# Mutating a nanobody against a DUF6538 protein

The target was a DUF6538 domain-containing protein from Vibrionaceae.

Target sequence: MYLQKAPNGVYQTRICVPKPLQSFGYPFDIKVSLRTKERSEAIARNFIVANYLRLAIGSIDPSHPPKFAHFKSVLDQKIDNIRHTFAAESISYGHPKFRPFESGVIS

Starting nanobody: QVQLQESGGGLVQPGGSLRLSCAASGSIASIDLVGWYRQAPGKQREPVAISPIGVSPGYAEPVKGRFTISRDNAQNKVYLQMNSLKPEDTAVYYCWLLSSSEMTFSWGQGTQVTVSS

Predicted structure:
């Protein structure tokens, strides 16, 4: 897990690019914002985003990688799609047994 | 969209093992991410394990070395092998899938795991 806090206080994930891809013009690393300043939320989001980055990089054919600009364009689109799921309100209401909170109902 | 149903939960003593199963109503062979999260009473959901298609799984620190996630794409199932169970593992376990193409995050009904002597 490559969780970092950027200078503006927003958490991000960072993954180093494998050296063979760097020789094809890929950068040293890729950073993706998790769009939260809350650490617990960042940890949960990072679990998804960091592992998607491993998937995306691991899917590159190292003998015939795409140009980085194309790879990054597709990656950014997929990351934006994943960020859409961070608004989990609809998933919570669709879950038949999910309850936001029920304990401590007393005085 | 794909519906998920967990099974295999139950009551087990500390140090015991359980294997959770998750049956999907459709193909998971092209789904980017599948995984498990858990929720204990009065706590927020927390990640447990994740299986990106085609690469090695990831695990949350509290379960690393004890839990193993796997896929069976032929049967459209996801599994969680849980060994060396502790009382702190007591929770409802939910399997989930995430498609970056469909912008969906689906999860099942959950299965209760209780670790108690």
């Amino acid at each position: 897990m490559y969780l970092q806090k950027a200078p503006n206080g927003v958490y991000q994930t960072r993954i180093c690019v494998p050296k063979p891809l760097q020789s094809f013009g890929y950068p040293f690393d890729i950073k993706v914002s998790l769009r939260t300043k809350e650490r617990s939320e960042a940890i949960a989001r990072n679990f998804i985003v960091a592992n998607y980055l491993r998937l995306a990089i691991g899917s590159i054919d190292p003998s015939h990688p795409p140009k980085f600009a194309h790879f990054k364009s597709v990656l950014d689109q997929k990351i934006d799609n994943i960020r859409h799921t961070f608004a989990a309100e609809s998933i919570s209401y669709g879950h038949p047994k999910f309850r936001p909170f029920e304990s401590g109902v007393i005085s | 969209q794909v519906q998920l149903q967990e099974s295999g939960g139950g009551l087990v003593q500390p140090g015991g093992s359980l294997r959770l199963s998750c049956a999907a109503s459709g193909s998971i062979a092209s789904i980017d991410l599948v995984g498990w999260y858990r929720q204990a009473p009065g706590k927020q959901r927390e990640p447990v394990a994740i299986s990106p298609i085609g690469v090695s799984p990831g695990y949350a620190e509290p379960v690393k070395g004890r839990f193993t996630i796997s896929r069976d794409n032929a049967q459209n199932k996801v599994y969680l092998q849980m060994n060396s169970l502790k009382p702190e593992d007591t929770a409802v376990y939910y399997c989930w899938l995430l498609s970056s193409s469909e912008m969906t995050f689906s999860w099942g009904q959950g299965t209760q795991v209780t670790v108690s002597s």

All structures and outcomes here are computed predictions, untested by experiment. Numbering is sequential along each chain, not an antibody scheme.

The nanobody sat mainly against helices. In CDR1, Asp32 and Leu33 met target Tyr52. CDR2 lay along target Phe47, Asn51 and Leu55, with Ser56 hydrogen-bonding to target Arg54. In CDR3, Trp96, Leu98, Ser100 and Met103 touched target Ile48, Ile82, Lys78 and His84, respectively.

## Step 1

The binder with Leu33Asn + Ile53Ser + Ser56Gly + Ser100Asp was predicted to bind far less avidly than the starting design. No reliable pose emerged. Replacing the hydrophobic side chains against target Tyr52 and Leu55 with polar ones may have contributed.

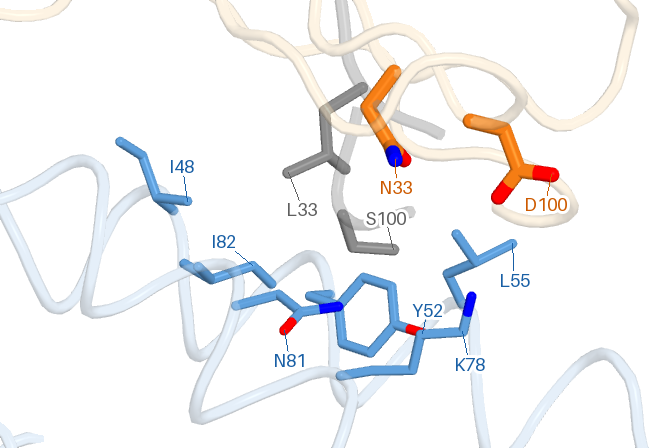
Ser100Asp and Leu33Asn overlaid on the earlier pose, old side chains gray and new orange, with target residues including Tyr52 and Lys78 blue. Dashes in these pictures mark polar contacts in a single prediction; some don't hold up in repeat predictions, and the text doesn't count them.

## Step 2

Following Ile53Arg, the modelled complex was more stable, and this became the working design. Arginine kept the CDR2 contact with target Leu55, plausibly through its aliphatic stem. Elsewhere, Ser100 gained contact with target Tyr52, and Phe105 with target Glu89.

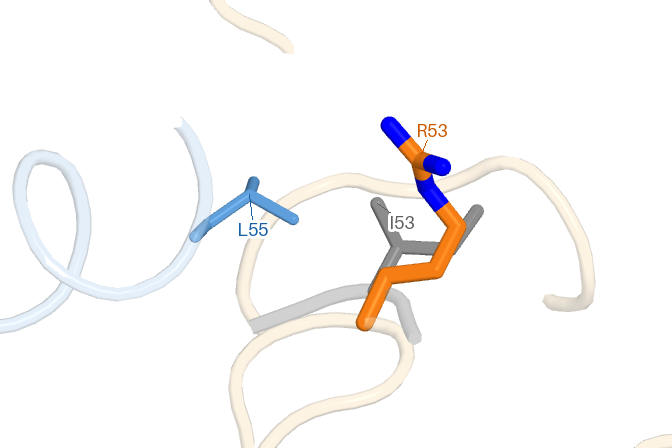
Ile53Arg beside target Leu55.

## Step 3

For Ile50Ser + Ser56Asn + Gly58Lys + Tyr59Met, the computed verdict was a severely impaired binder. Within CDR2, Lys58 brought positive charge close to target Arg54, while Ser50 offered target Phe47 less hydrophobic surface. Either could have hurt. The pose shifted, and Ser101 lost its hydrogen bond to target Lys78.

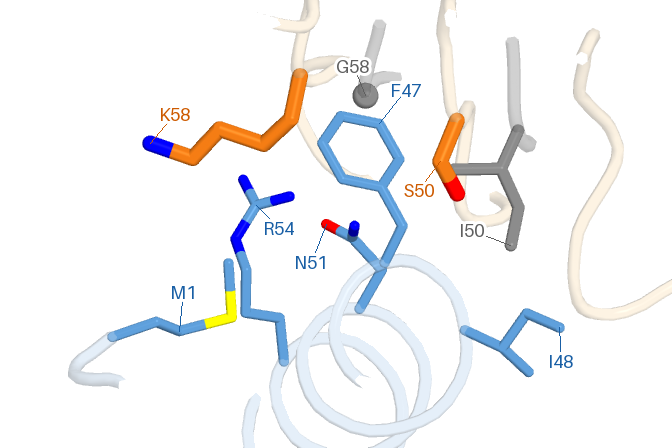
Ile50Ser and Gly58Lys with target Phe47, Asn51 and Arg54.

## Step 4

After Val55Ser + Pro57Leu + Tyr59Thr + Ser101Ile, the binder was expected to hold on far more loosely than the working design. Position 55 no longer rested on target Arg54 and Leu55, and Ile101 lost serine's hydrogen bond to target Lys78. In the shifted pose Ser56 also released target Arg54. A new salt bridge from Asp32 to target Lys78 apparently could not compensate.

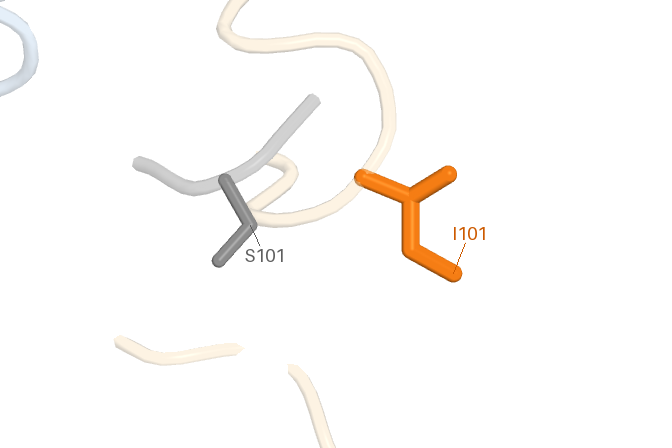
Ser101Ile, with the old binder overlaid on the new pose and no target residue near enough to draw.

## Step 5

Predicted binding after Asp32Glu + Leu33Arg + Leu98Gln + Ser100Tyr was far worse than that of the working design. The variant could not be placed with confidence. Losing the leucines against target Tyr52 and Ile82, or crowding position 100, were possible causes.

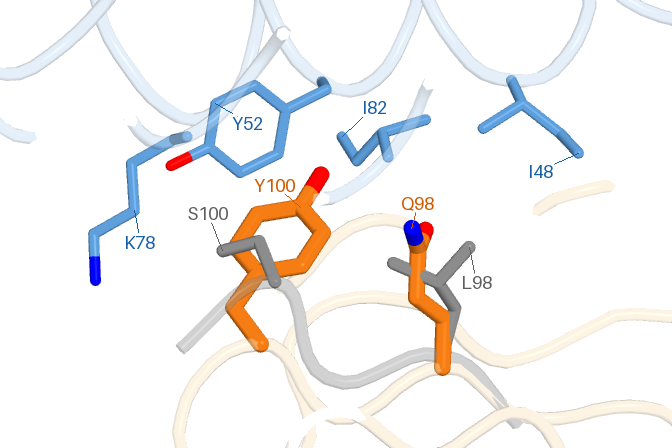
Ser100Tyr and Leu98Gln overlaid on the earlier pose, with target Ile48, Tyr52, Lys78 and Ile82.

## Step 6

The Phe105Met binder was expected to bind about as avidly as the working design and was not kept. This CDR3 position retained contact with target Glu89 but lost target Thr85, suggesting that the aromatic ring was dispensable.

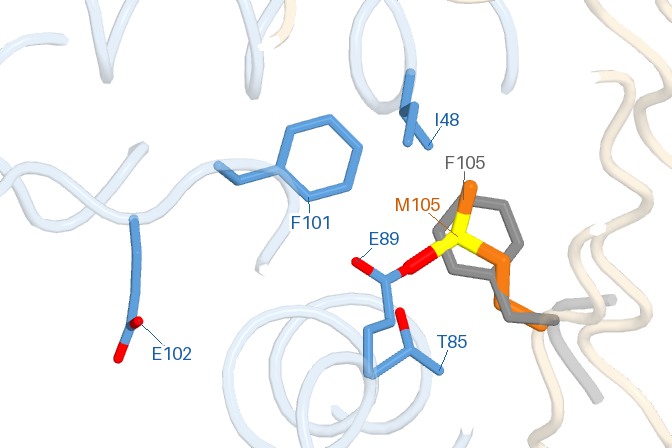
Phe105Met near target Thr85 and Glu89.

## Step 7

Following Ser101Asp + Phe105Gln, the complex was computed to be more stable, and both mutations were carried forward. Asp101 turned a hydrogen bond with target Lys78 into a salt bridge. Gln105 left target Glu89 but hydrogen-bonded to target Thr85, and the pose shifted. Both polar pairings made chemical sense, though neither mutation was tried alone.

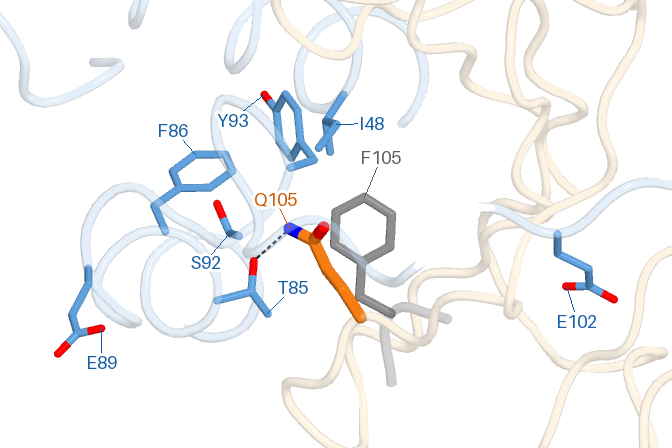
Phe105Gln with target Ile48, Thr85 and Glu89.

## Step 8

The predicted verdict on Asp101Asn was a roughly equivalent binder, so Asp101 stayed. The salt bridge to target Lys78 became a hydrogen bond, and Ser100 regained contact with target Tyr52. A neutral polar partner for the lysine seemed sufficient.

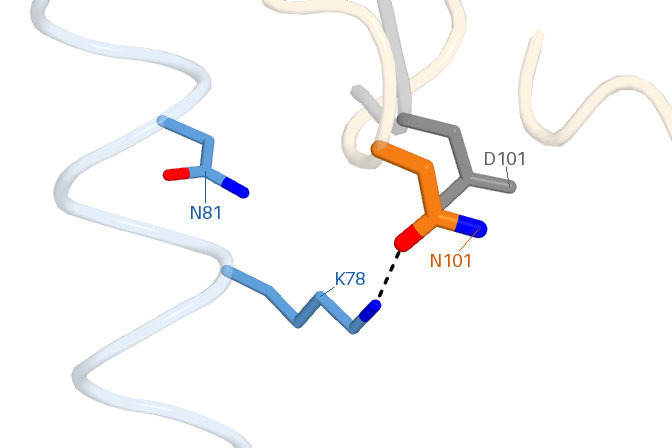
Asp101Asn beside target Lys78 and Asn81.

## Step 9

After Trp96Ile, the modelled binder held on far more loosely than the working design. Tryptophan had rested against target Ile48, whereas isoleucine made no consistent target contact. The pose shifted, bringing binder Tyr37 onto target Ala44 and Phe47. Hydrophobicity alone appeared insufficient here; the indole's reach and broad face probably mattered.

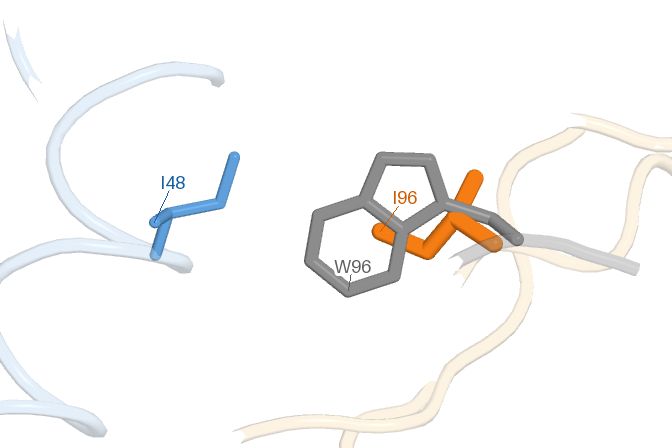
Trp96Ile with target Ile48.

## Step 10

Computed binding after Ser56Gln was on par with that of the working design, which kept serine. The pose shifted and the side-chain hydrogen bond to target Arg54 disappeared, but the backbone bond survived. The serine hydroxyl therefore seemed to add little.

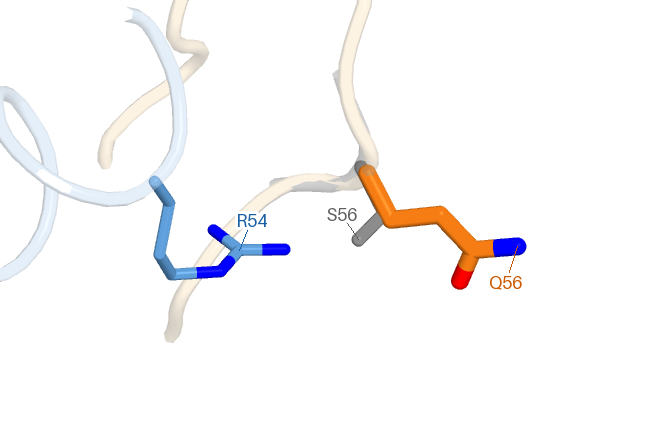
Ser56Gln beside target Arg54.

## Step 11

The binder with Ser56Asp + Leu98Val + Thr104Val + Gln105Arg was predicted to bind less avidly than the working design. Arg105 traded the hydrogen bond to target Thr85 for a salt bridge with target Glu89, and Asp56 kept only the backbone bond to target Arg54. The shorter Val98 merely grazed target Ile82, a packing loss that may have outweighed the new charge pair.

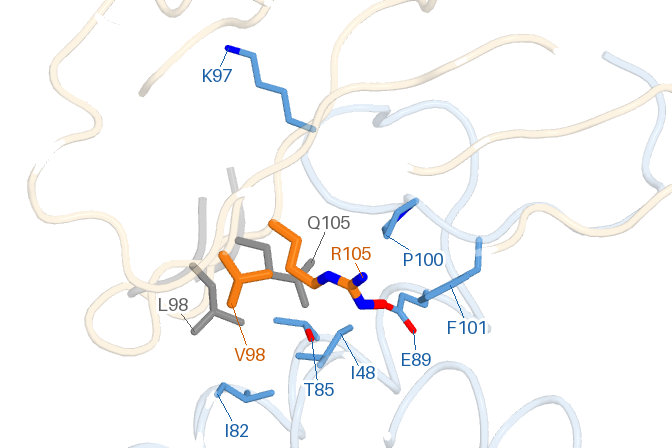
Gln105Arg and Leu98Val with target Ile48, Ile82, Thr85 and Glu89.

## Step 12

Following Gln105Ser, the modelled complex was about equally stable, and glutamine was retained. Serine lost the hydrogen bond to target Thr85. As the pose adjusted, Leu98 reached that threonine and Ser100 hydrogen-bonded to target Tyr52, perhaps offsetting the loss.

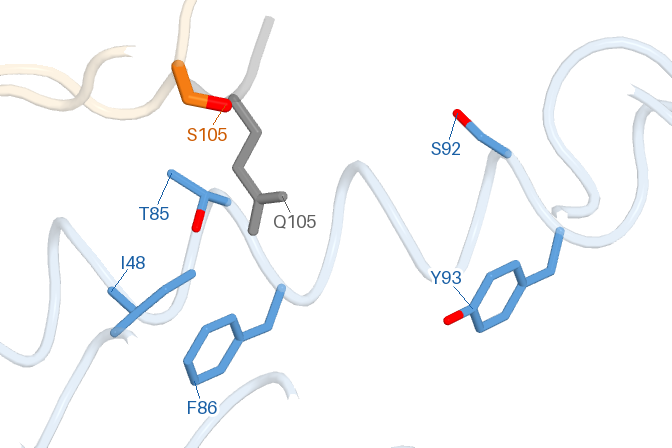
Gln105Ser near target Ile48 and Thr85.

## Step 13

For Ser56Leu + Ser100Tyr, the predicted verdict was a greatly impaired binder. Leu56 preserved the backbone bond to target Arg54. Tyr100 reached target Ile48, Tyr52 and Leu55 but lost the backbone bond to target Asn81, while Asp32 and Leu33 came away from target Tyr52. The bulky ring probably displaced CDR1, although its effect was not isolated.

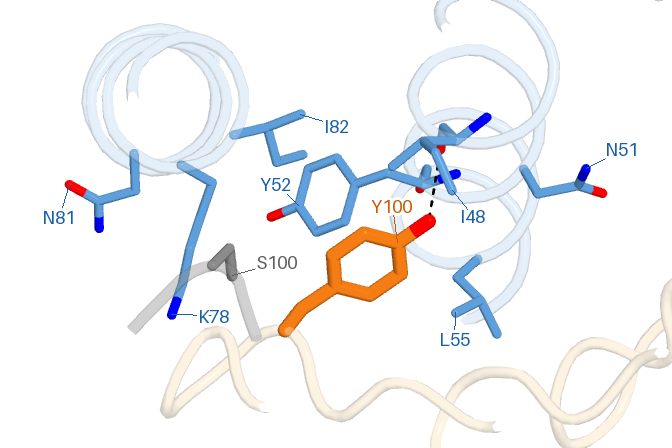
Ser100Tyr among target Ile48, Tyr52, Leu55 and Ile82.

## Step 14

After Gly58Ala + Tyr59Asn + Ser100Ala + Met103Gly, the binder was expected to hold on more tightly than the working design, and all four mutations were adopted. Ala100 kept serine's contacts with target Lys78, Asn81 and Ile82 and added target Tyr52. Gly103 gave up methionine's packing against target Asn81 and His84, while positions 58 and 59 stayed peripheral. In the shifted pose, Asp101 gained a backbone hydrogen bond to target Asn81. Smaller side chains may have let CDR3 settle better, but no single mutation could be credited.

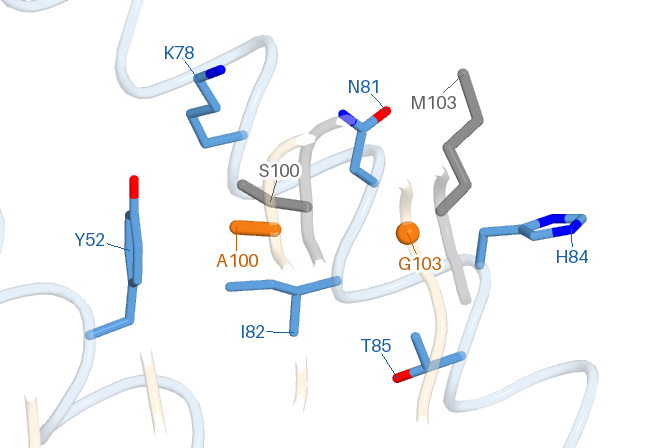
Ser100Ala and Met103Gly with target Tyr52, Lys78, Asn81, Ile82 and His84.

## Step 15

Modelled binding after Ala100Lys + Gln105Lys was far worse than that of the working design. Lys105 formed a salt bridge with target Glu89, but Lys100 exchanged alanine's contacts for just a backbone bond to target Lys78. The pose moved, taking Pro52 and Val55 off target Leu55. A large residue at position 100 again seemed a poor fit.

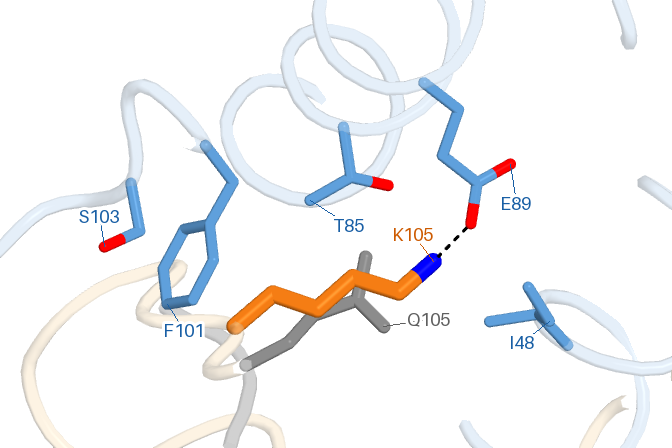
Gln105Lys near target Thr85 and Glu89.

## Step 16

The Asp101Glu binder was predicted to bind about as avidly as the working design, so aspartate remained. Glutamate preserved both the salt bridge to target Lys78 and the backbone bond to target Asn81, suggesting room for the extra methylene.

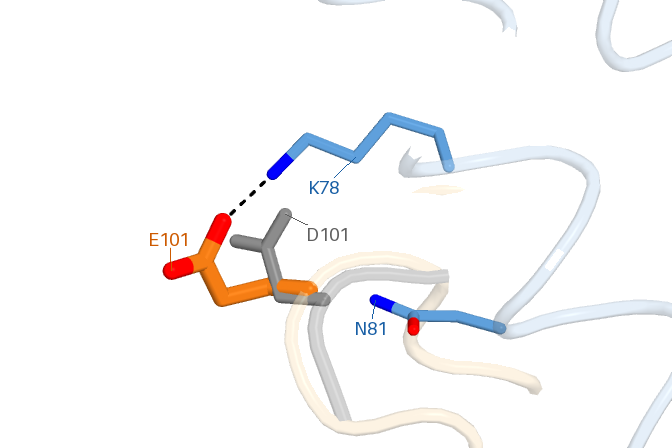
Asp101Glu beside target Lys78 and Asn81.

## The final design and what the target favors

The best design carried Ile53Arg + Gly58Ala + Tyr59Asn + Ser100Ala + Ser101Asp + Met103Gly + Phe105Gln. It was predicted to bind far better than the start, with a confidently modelled interface.

Final sequence: QVQLQESGGGLVQPGGSLRLSCAASGSIASIDLVGWYRQAPGKQREPVAISPRGVSPANAEPVKGRFTISRDNAQNKVYLQMNSLKPEDTAVYYCWLLSADEGTQSWGQGTQVTVSS

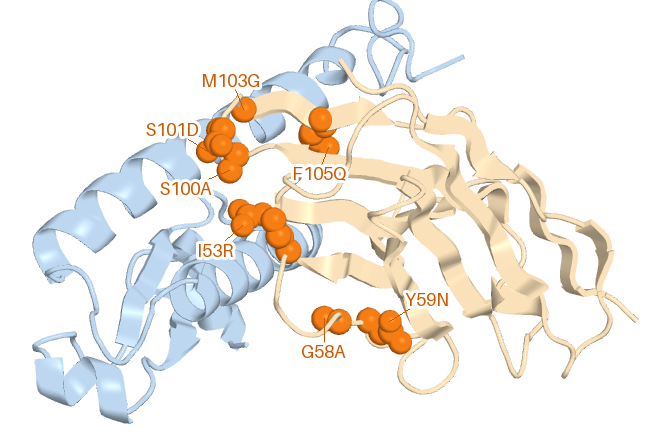
The whole final complex, target pale blue and binder pale orange, with side chains changed from the start as orange spheres.

The predictions favored hydrophobic packing against the target's helices, most clearly binder Trp96 on target Ile48. Binder Leu33, Ile50, Val55 and Leu98 also seemed worth preserving, though they were changed only in combinations. Arginine was preferred to isoleucine at position 53, over target Leu55.

In CDR3, they favored a small residue at 100, between target Tyr52 and Ile82, and aspartate, glutamate or asparagine at 101, facing target Lys78. Position 56 tolerated glutamine with its backbone bond to target Arg54 intact, and position 105 accepted several uncharged side chains.

They disfavored shrinking Trp96 to isoleucine, along with combinations that made the hydrophobic contacts polar, enlarged position 100 or put lysine beside target Arg54. New salt bridges did not rescue variants that lost packing elsewhere.